The binder covered a broad, mostly β-strand surface of a plant dirigent protein: exposed strand edges offering backbone hydrogen bonds, a neighbouring face rich in aromatic and aliphatic side chains, and a rim of loops. All structures and outcomes described here came from computer prediction, with nothing measured at the bench.

Target sequence: MAWWQKASAVRVVQANGTSNNNTSLTPFGTIWVVDDPLTEGPDPNSMVIGNSRGVYVSAGHDELMLVAYLDFGFTNGEFNGSSISVLSRNPVADIEREFAVVGGRGKFRMARGFANLKCIFFNVSTGDSIVEYTMVLRH

Starting design, an 82-residue minibinder: SIRRLKVGVTFRPIKNDDDDDDDLYELAILFLQHGHAPQNLGALLAYAEEKEEKNDDDDDDDDGYTLSEVIAMLREAMKALQ

Computed backbone of the complex, before any changes:
Amino acid sequence: MAWWQKASAVRVVQANGTSNNNTSLTPFGTIWVVDDPLTEGPDPNSMVIGNSRGVYVSAGHDELMLVAYLDFGFTNGEFNGSSISVLSRNPVADIEREFAVVGGRGKFRMARGFANLKCIFFNVSTGDSIVEYTMVLRH
Amino acid sequence: SIRRLKVGVTFRPIKNDDDDDDDLYELAILFLQHGHAPQNLGALLAYAEEKEEKNDDDDDDDDGYTLSEVIAMLREAMKALQ
């Protein structure tokens, strides 16, 4: 079994399932912890070059708003040992979503920029997904 | 200078038991996190509506969103994306 077919994310906090007046569209309080494979391309069979690790937090009390804390760490290739740091609002209602790149380590020291996300694949039965990040960095 | 990188991220959530209500709530959260393409939202909404049609009894427990609430969440996300 290929390692990218293993589970990579776990919901560690679920918002209480109240159907009352404060939860219509915002699952406020849900937290996922992730350790997702990072590949050279959007095909999950592409070479694994690192991991995307961190948390997603549903932090909108009265609107759909997620916050992401992600470390994009490289474990081989040109950027081995370096990482890119994301701390950003994820405005899920935007068609083209942008994450802020707030820094990096190693070859990405002093990096600033953004990442555009494009959902390549989403399995409605399982929630499995593949997201392509296009990062534009200045450093 | 400016550097441009393209990388892929594969997300595979740990599956819960066969509780359909928890599964649909999980799917809505995962869609909100990752699935921003309109066709993905439409497919998820169709899946949720199919499950509502088949599960019309009011047997829900107190520990999750109801199926109708999840469908309302998905419909609001569809409106925001238009």
């Amino acid at each position: 079994m290929a390692w990218w077919q293993k589970a990579s994310a776990v919901r560690v906090v679920q918002a209480n399932g109240t159907s009352n007046n404060n939860t219509s569209l915002t699952p406020f309080g849900t937290i996922w912890v992730v350790d997702d494979p990072l590949t050279e391309g959007p095909d999950p069979n592409s070479m694994v070059i690192g991991n995307s690790r961190g948390v997603y937090v549903s932090a909108g009390h009265d609107e759909l708003m997620l916050v992401a804390y992600l470390d994009f760490g490289f474990t081989n290739g040109e950027f081995n040992g370096s990482s890119i740091s994301v701390l950003s609002r994820n405005p899920v209602a935007d068609i083209e979503r942008e994450f802020a790149v707030v820094g990096g380590r190693g070859k990405f020291r002093m990096a600033r920029g953004f990442a555009n996300l494009k959902c390549i694949f989403f399995n409605v039965s399982t929630g499995d997904s593949i997201v392509e990040y296009t990062m534009v960095l200045r450093h | 200078s400016i550097r441009r990188l393209k990388v892929g991220v594969t997300f595979r959530p740990i599956k819960n038991d066969d509780d359909d209500d928890d599964d649909l709530y999980e799917l809505a959260i995962l869609f909100l996190q990752h699935g921003h393409a309109p066709q993905n939202l439409g497919a998820l909404l169709a899946y949720a509506e199919e499950k509502e049609e088949k599960n019309d009894d009011d047997d829900d427990d107190d520990d999750g969103y109801t199926l109708s609430e999840v469908i309302a969440m998905l419909r609001e996300a569809m409106k925001a994306l238009q």

The binder's opening strand paired with the target between target S129 and L137, and also with target P37 and T39. Its first helix lay against target W32, Y56 and F122, and two further helices touched the margins. Mutations always refer to the binder, and each trial was built on and compared with the parent, the best design up to then.

Trial 1 made R4Q/G8R/T10R/I14D. Binder R4 had touched target V136, G8 and T10 had paired with target T39 and P37, and I14 had rested on target A7 and V10. Predicted binding improved, and this became the parent. Binder R8 formed a salt bridge with target E132, while R10 reached target W3, W4, P44 and I130. Binder Q4 added target T134, and D14 kept only target A7. The arginines plausibly helped by adding side-chain contacts over the backbone pairing, though neither was tested alone.

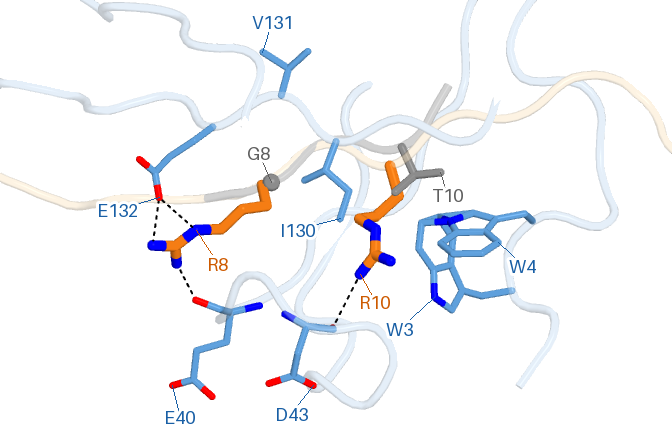
G8R and T10R are shown near target W3, W4, I130 and E132, with old side chains gray, new ones orange and target residues blue. Dashes in these pictures mark polar contacts in a single prediction; only those that persist from model to model count as bonds in the text.

Trial 2 introduced R8H/V9A/Q33M. Binder R8 had bridged to target E132, V9 had touched target D36, L38 and Y133, and Q33 had met target Y56. The variant came out behind in the prediction. Histidine replaced the salt bridge with a hydrogen bond, and alanine lost target D36 and L38. These losses may have outweighed methionine's new contacts with target W32 and L66.

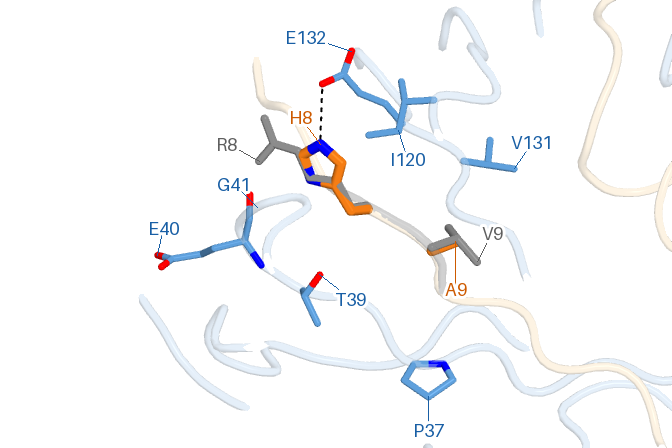
R8H and V9A are shown with target T39, V131 and E132.

Trial 3 placed L67A/M73A in the third helix, where binder L67 had no lasting target contact and M73 lay against target T23 and L25. Predicted binding was weaker. Binder A73 kept only target L25, and shortening both side chains may also have loosened the binder's own packing.

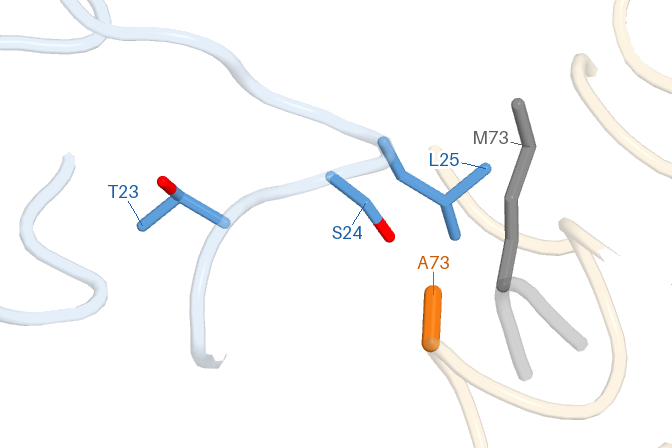
M73A appears beside target T23, S24 and L25.

Trial 4 combined L5V/L32E/P38K/E76P. Binder L5 had nestled among target F79, I84, F108, M135 and L137, and L32 had touched target L25 and L64. Binder P38 had grazed target A93, and E76 had hydrogen-bonded to target T23 and S24. The result was far inferior by the score. Valine reached less of its hydrophobic patch, glutamate traded both leucines for target L66, and positions 38 and 76 lost contact. A charge in greasy surroundings and a proline within a helix were both plausible costs.

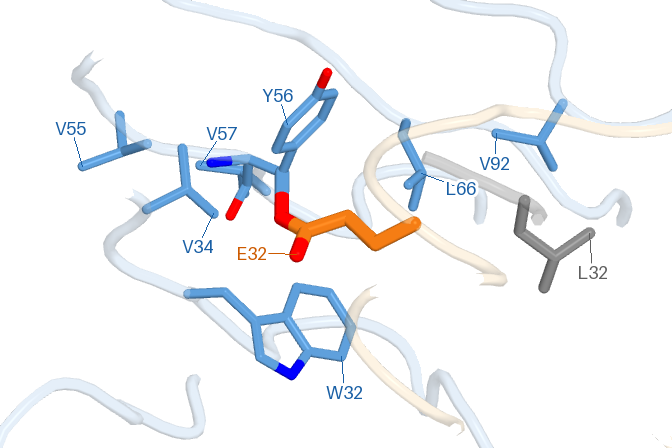
L32E is drawn among target W32, Y56, L66 and V92.

Trial 5 tested F11W/L32G/P38R. Binder F11 had lain against target D36 and V131, L32 against target L25 and L64, and P38 lightly against target A93. Predicted binding was much weaker, and the binder could not be placed reliably. Tryptophan may have crowded the strand or glycine destabilized the helix, but there were no dependable contacts to check.

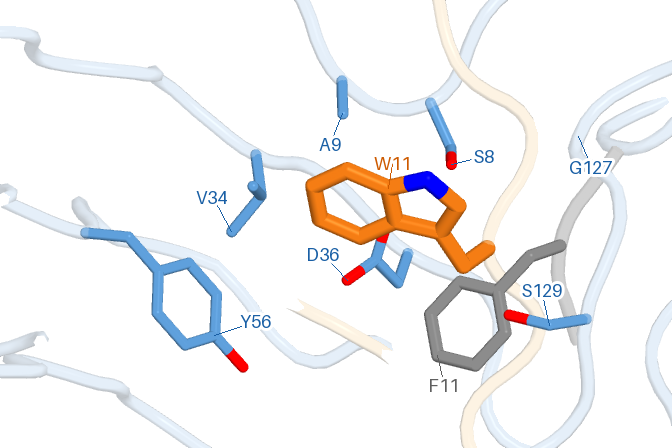
F11W is shown with target V34, D36, Y56 and S129.

Trial 6 made F11N/Q33V, changing the ring beside target D36 and V131 and the glutamine on target Y56. The pair was predicted to be very harmful, leaving the binder's position uncertain. Losing a large hydrophobic side chain from the strand was one possible cause, inseparable here from the valine's effect.

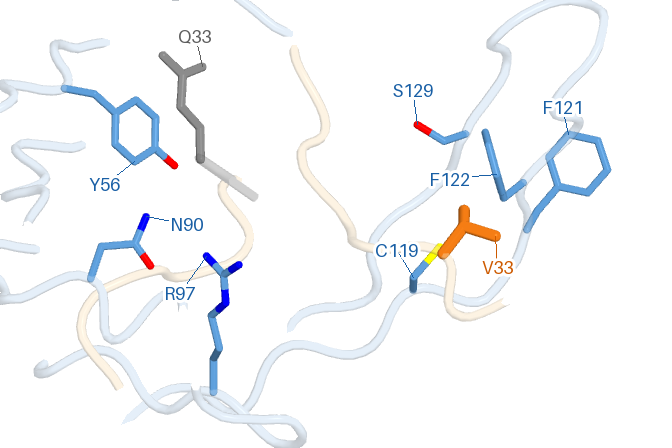
Q33V, laid onto the parent's pose, is shown near target Y56, N90 and R97.

Trial 7 brought R10K/G35P/E76Q. Binder R10 had touched target W3, W4, P44 and I130, G35 had brushed target R97 and L117, and E76 had bonded to target T23 and S24. Predicted binding was reduced. Lysine lost target W4 and I130, and glutamine only grazed target T23. Proline settled against target R97, F99 and L117, but neighbouring binder H34 lost its hydrogen bond to target Y56, suggesting a disturbed helix end.

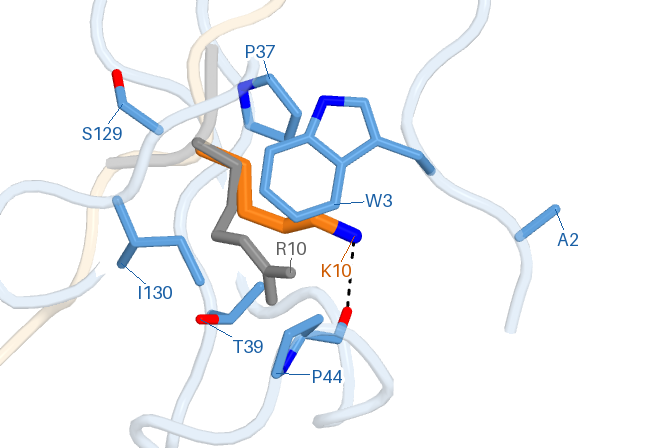
R10K appears with target W3, P37, T39 and P44.

Trial 8 tried R3K/R8N/Q33M/E76L, at residues whose partners included target F79, E132, Y56 and T23, respectively. Predicted binding was essentially unchanged, and the parent stayed. The target F79 contact, the salt bridge and position 76's hydrogen bonds disappeared, while methionine added target A9 and W32. Either the lost interactions mattered little or the new packing offset them.

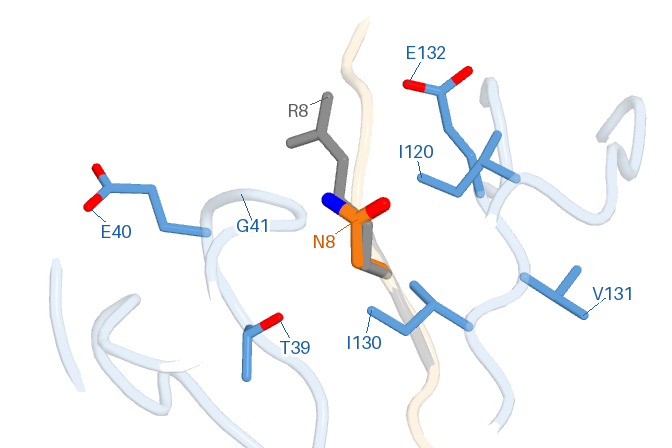
R8N is drawn beside target T39, G41, I130 and E132.

Trial 9 introduced Y25H/I29L/L44Y. Binder Y25 had bonded to target R11 and touched target L25, I29 had rested on target L25 and W32, and L44 had skimmed target V124. This design was inferior by the score. Although the new tyrosine reached target F122, positions 25 and 29 largely disengaged, which probably loosened the first helix's hold.

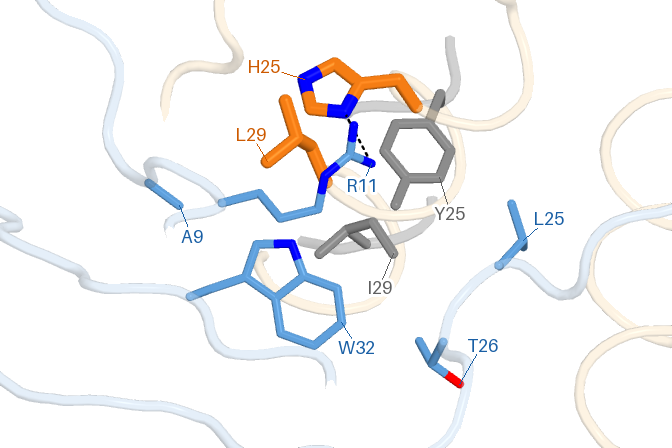
Y25H and I29L are shown near target R11, L25 and W32.

Trial 10 combined K6N/R8G/F11R/Q33E. Binder K6 and R8 had both formed salt bridges with target E132, F11 had touched target D36 and V131, and Q33 had met target Y56. It came out behind in the prediction. Binder R11 gained a salt bridge to target D36, and N6 and G8 bonded to the backbone of target G41. These gains apparently could not repay losing both bridges to target E132 and position 33's contact with target Y56.

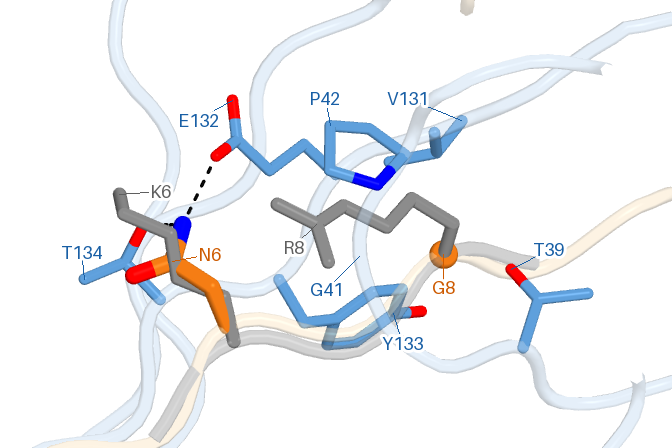
R8G and K6N appear with target T39, G41, E132 and T134.

Trial 11 made L5Y/K6L/R12S/Y25D. Binder L5 had occupied the patch around target F108, K6 and R12 had formed salt bridges with target E132 and D128, and Y25 had bonded to target R11. Predicted binding was sharply reduced, and no trustworthy arrangement emerged. Crowding by tyrosine and the removal of two complementary charges were possible reasons.

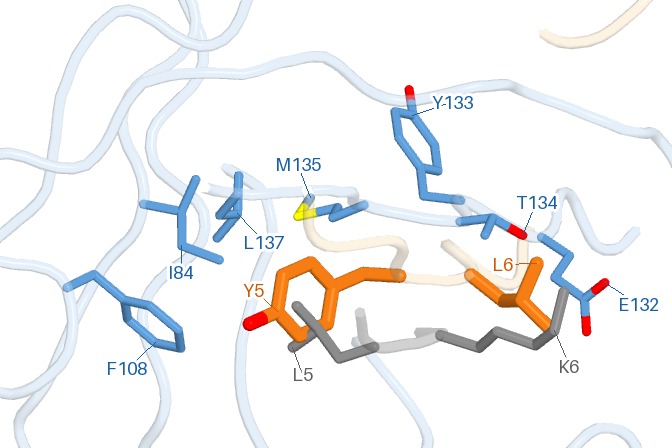
L5Y and K6L, laid onto the parent's pose, are shown with target I84, F108, E132 and M135.

Trial 12 tested Q4D/Y25H/N40H/E76D. Binder Q4 had touched target T134 and V136, N40 had touched target F122, and Y25 and E76 had bonded to target R11 and T23. The set was predicted to be harmful. Binder D4 made only glancing contact, H25 and D76 made nothing lasting, and H40 moved to target C119. Several small losses around the rim probably added up.

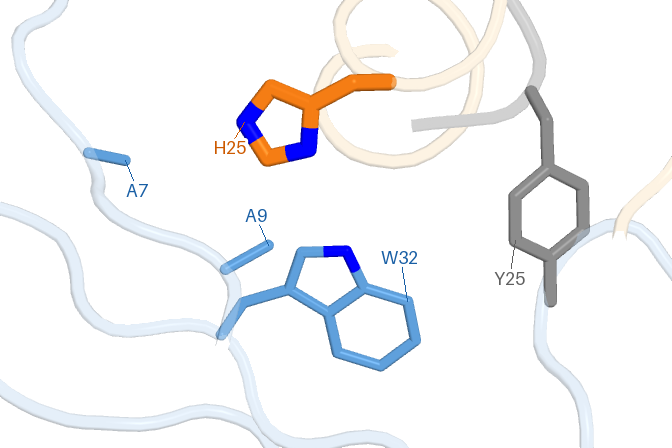
Y25H is shown near target A7, A9 and W32, with the old binder laid onto the new pose.

Trial 13 introduced I29V/Q33I/H36A. Binder I29 had lain on target L25 and W32, Q33 on target Y56, and H36 on target C119. The variant was superior by the score and became the parent. Valine kept both partners, isoleucine packed against target W32, Y56 and L66, and alanine's backbone bonded to target R97. A hydrophobic residue plausibly suited this aromatic face, although methionine had reached the same partners in trial 2 without a net gain, and Q33I was not isolated.

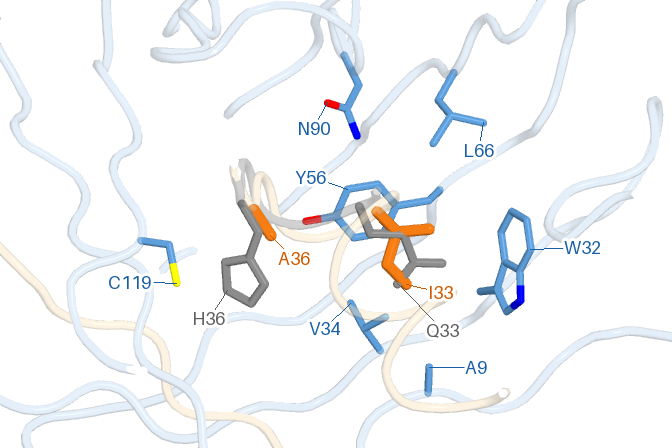
Q33I and H36A are drawn among target W32, Y56, L66 and C119.

Trial 14 made R10E/P13E/F31R. Binder R10 had touched target W3 and I130 and bonded to the target backbone from G41 to P44, while P13 and F31 had touched target G127 and F122. Predicted binding was weaker. Glutamate lost those loop bonds, likely because it cannot donate hydrogen bonds to carbonyls. New bonds from binder E13 to target D128 and from binder R31 to target G127 and S129 apparently did not compensate.

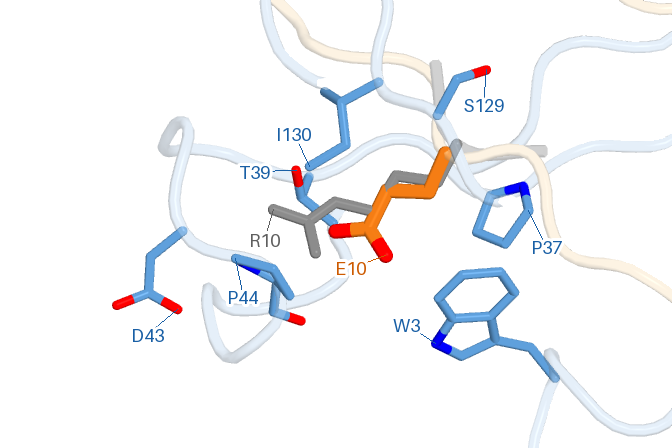
R10E appears near target W3, T39, D43 and P44.

Trial 15 paired R10L/I33K, replacing the arginine bonded to that loop and the isoleucine on target W32, Y56 and L66. The prediction put it behind the parent. Leucine retained some packing but no side-chain hydrogen bonds. Lysine gained a salt bridge to target D36 while losing target W32 and L66, probably a poor exchange on a largely nonpolar face.

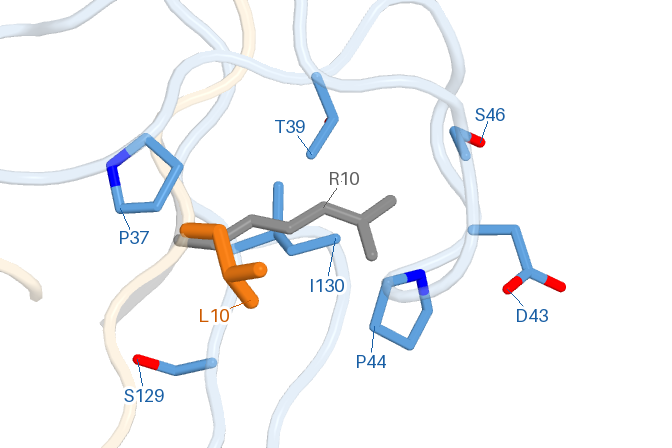
R10L is shown beside target T39, P44 and I130.

Trial 16 tried R10W/F11Y/E26D. Binder R10 had held the same loop, F11 had touched target S129 and V131, and E26 had brushed target S8 and A9. Predicted binding was reduced. Tryptophan packed broadly without bonding to the loop backbone, tyrosine touched target D36 and V131, and aspartate lost contact. Binder R12 also lost its salt bridge to target D128, so the added bulk may have cost useful polar interactions.

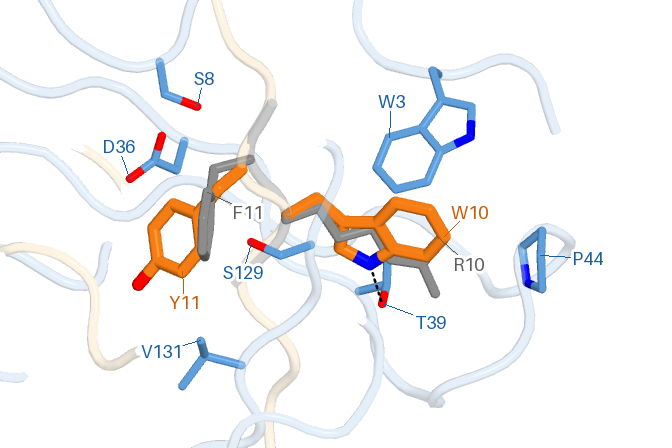
R10W and F11Y are drawn with target W3, D36, P44 and V131.

Trial 17 made V7A/M73A. Binder V7 had touched target F72 and F74, and M73 had touched target T23 and L25. Predicted binding was stronger, and both mutations were carried forward. Binder A7 kept only its backbone pairing with target Y133, A73 retained both partners, and L32 gained target V92. The contacts did not readily explain the gain. Since M73A had also appeared in trial 3, either its effect depended on context or its companion mutations decided the outcomes.

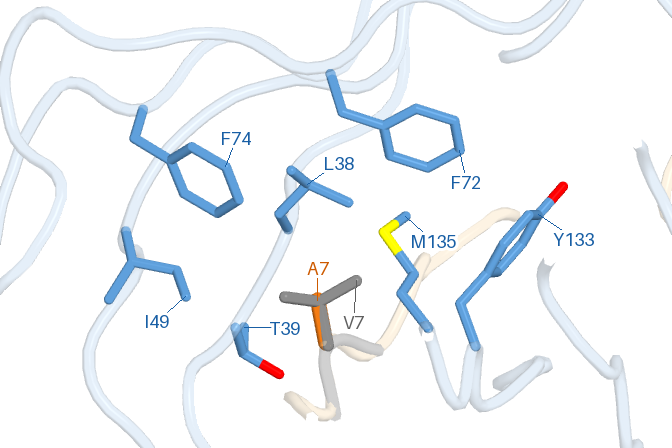
V7A appears among target L38, F72, F74 and Y133.

Trial 18 combined R8Y/R10Y/L24I/A36K. Binder R8 had bridged to target E132, R10 had contacted target W3, T39 and D43, L24 had no regular partner, and A36 had touched target C119. The variant came out far behind in the prediction, and the binder shifted. The tyrosines still packed and hydrogen-bonded, but the salt bridge and target W3 contact were gone, while lysine reached the loop around target V92. The new contacts may have come at the expense of the overall fit.

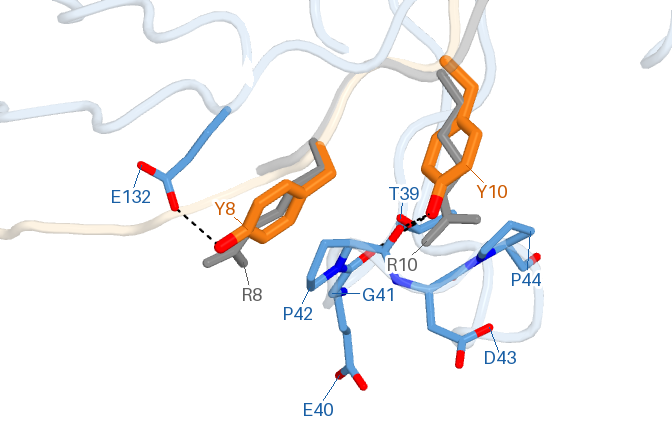
R10Y and R8Y are shown with target T39, P42, P44 and E132.

The best design came from trial 17. It carried R4Q/V7A/G8R/T10R/I14D/I29V/Q33I/H36A/M73A, had a confidently modelled interface, and was far superior to the start by the score.

Final sequence: SIRQLKARVRFRPDKNDDDDDDDLYELAVLFLIHGAAPQNLGALLAYAEEKEEKNDDDDDDDDGYTLSEVIAALREAMKALQ

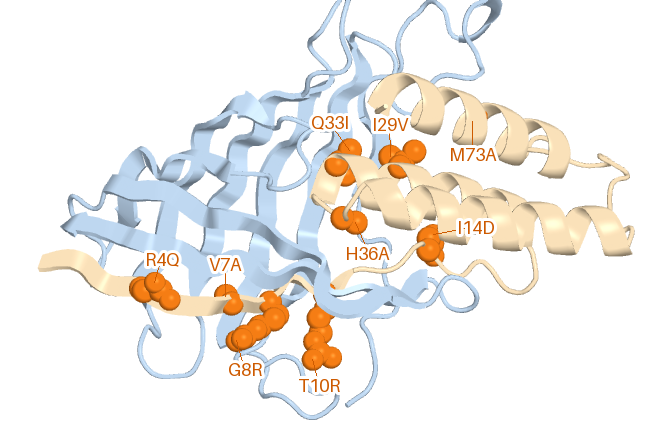
The whole final complex is shown with the target pale blue, the binder pale orange and side chains that differ from the start as orange spheres.

The predictions favored a paired binder strand with side chains matched to their surroundings, though every mutation was judged in combination. On the hydrophobic side, that meant leucine at 5 against target F79 and F108, valine at 9 against target L38 and Y133, and phenylalanine at 11 against target V131, with alanine sufficient at 7. It also meant positive charges: binder K6 and R8 beside target E132, binder R12 beside target D128, and binder R10 reaching the target loop around D43. Every variant replacing that last arginine fell behind, whereas asparagine at 8 was tolerated once.

On the first helix, the predictions favored valine at 29, leucine at 32 and isoleucine at 33, covering target L25, W32, Y56 and L66. They disfavored combinations that put charge at binder 32 or 33, resized 5, replaced the aromatic residues at 11 or 25, or introduced proline or glycine within a helix. Extra contacts alone were an unreliable guide to stronger predicted binding.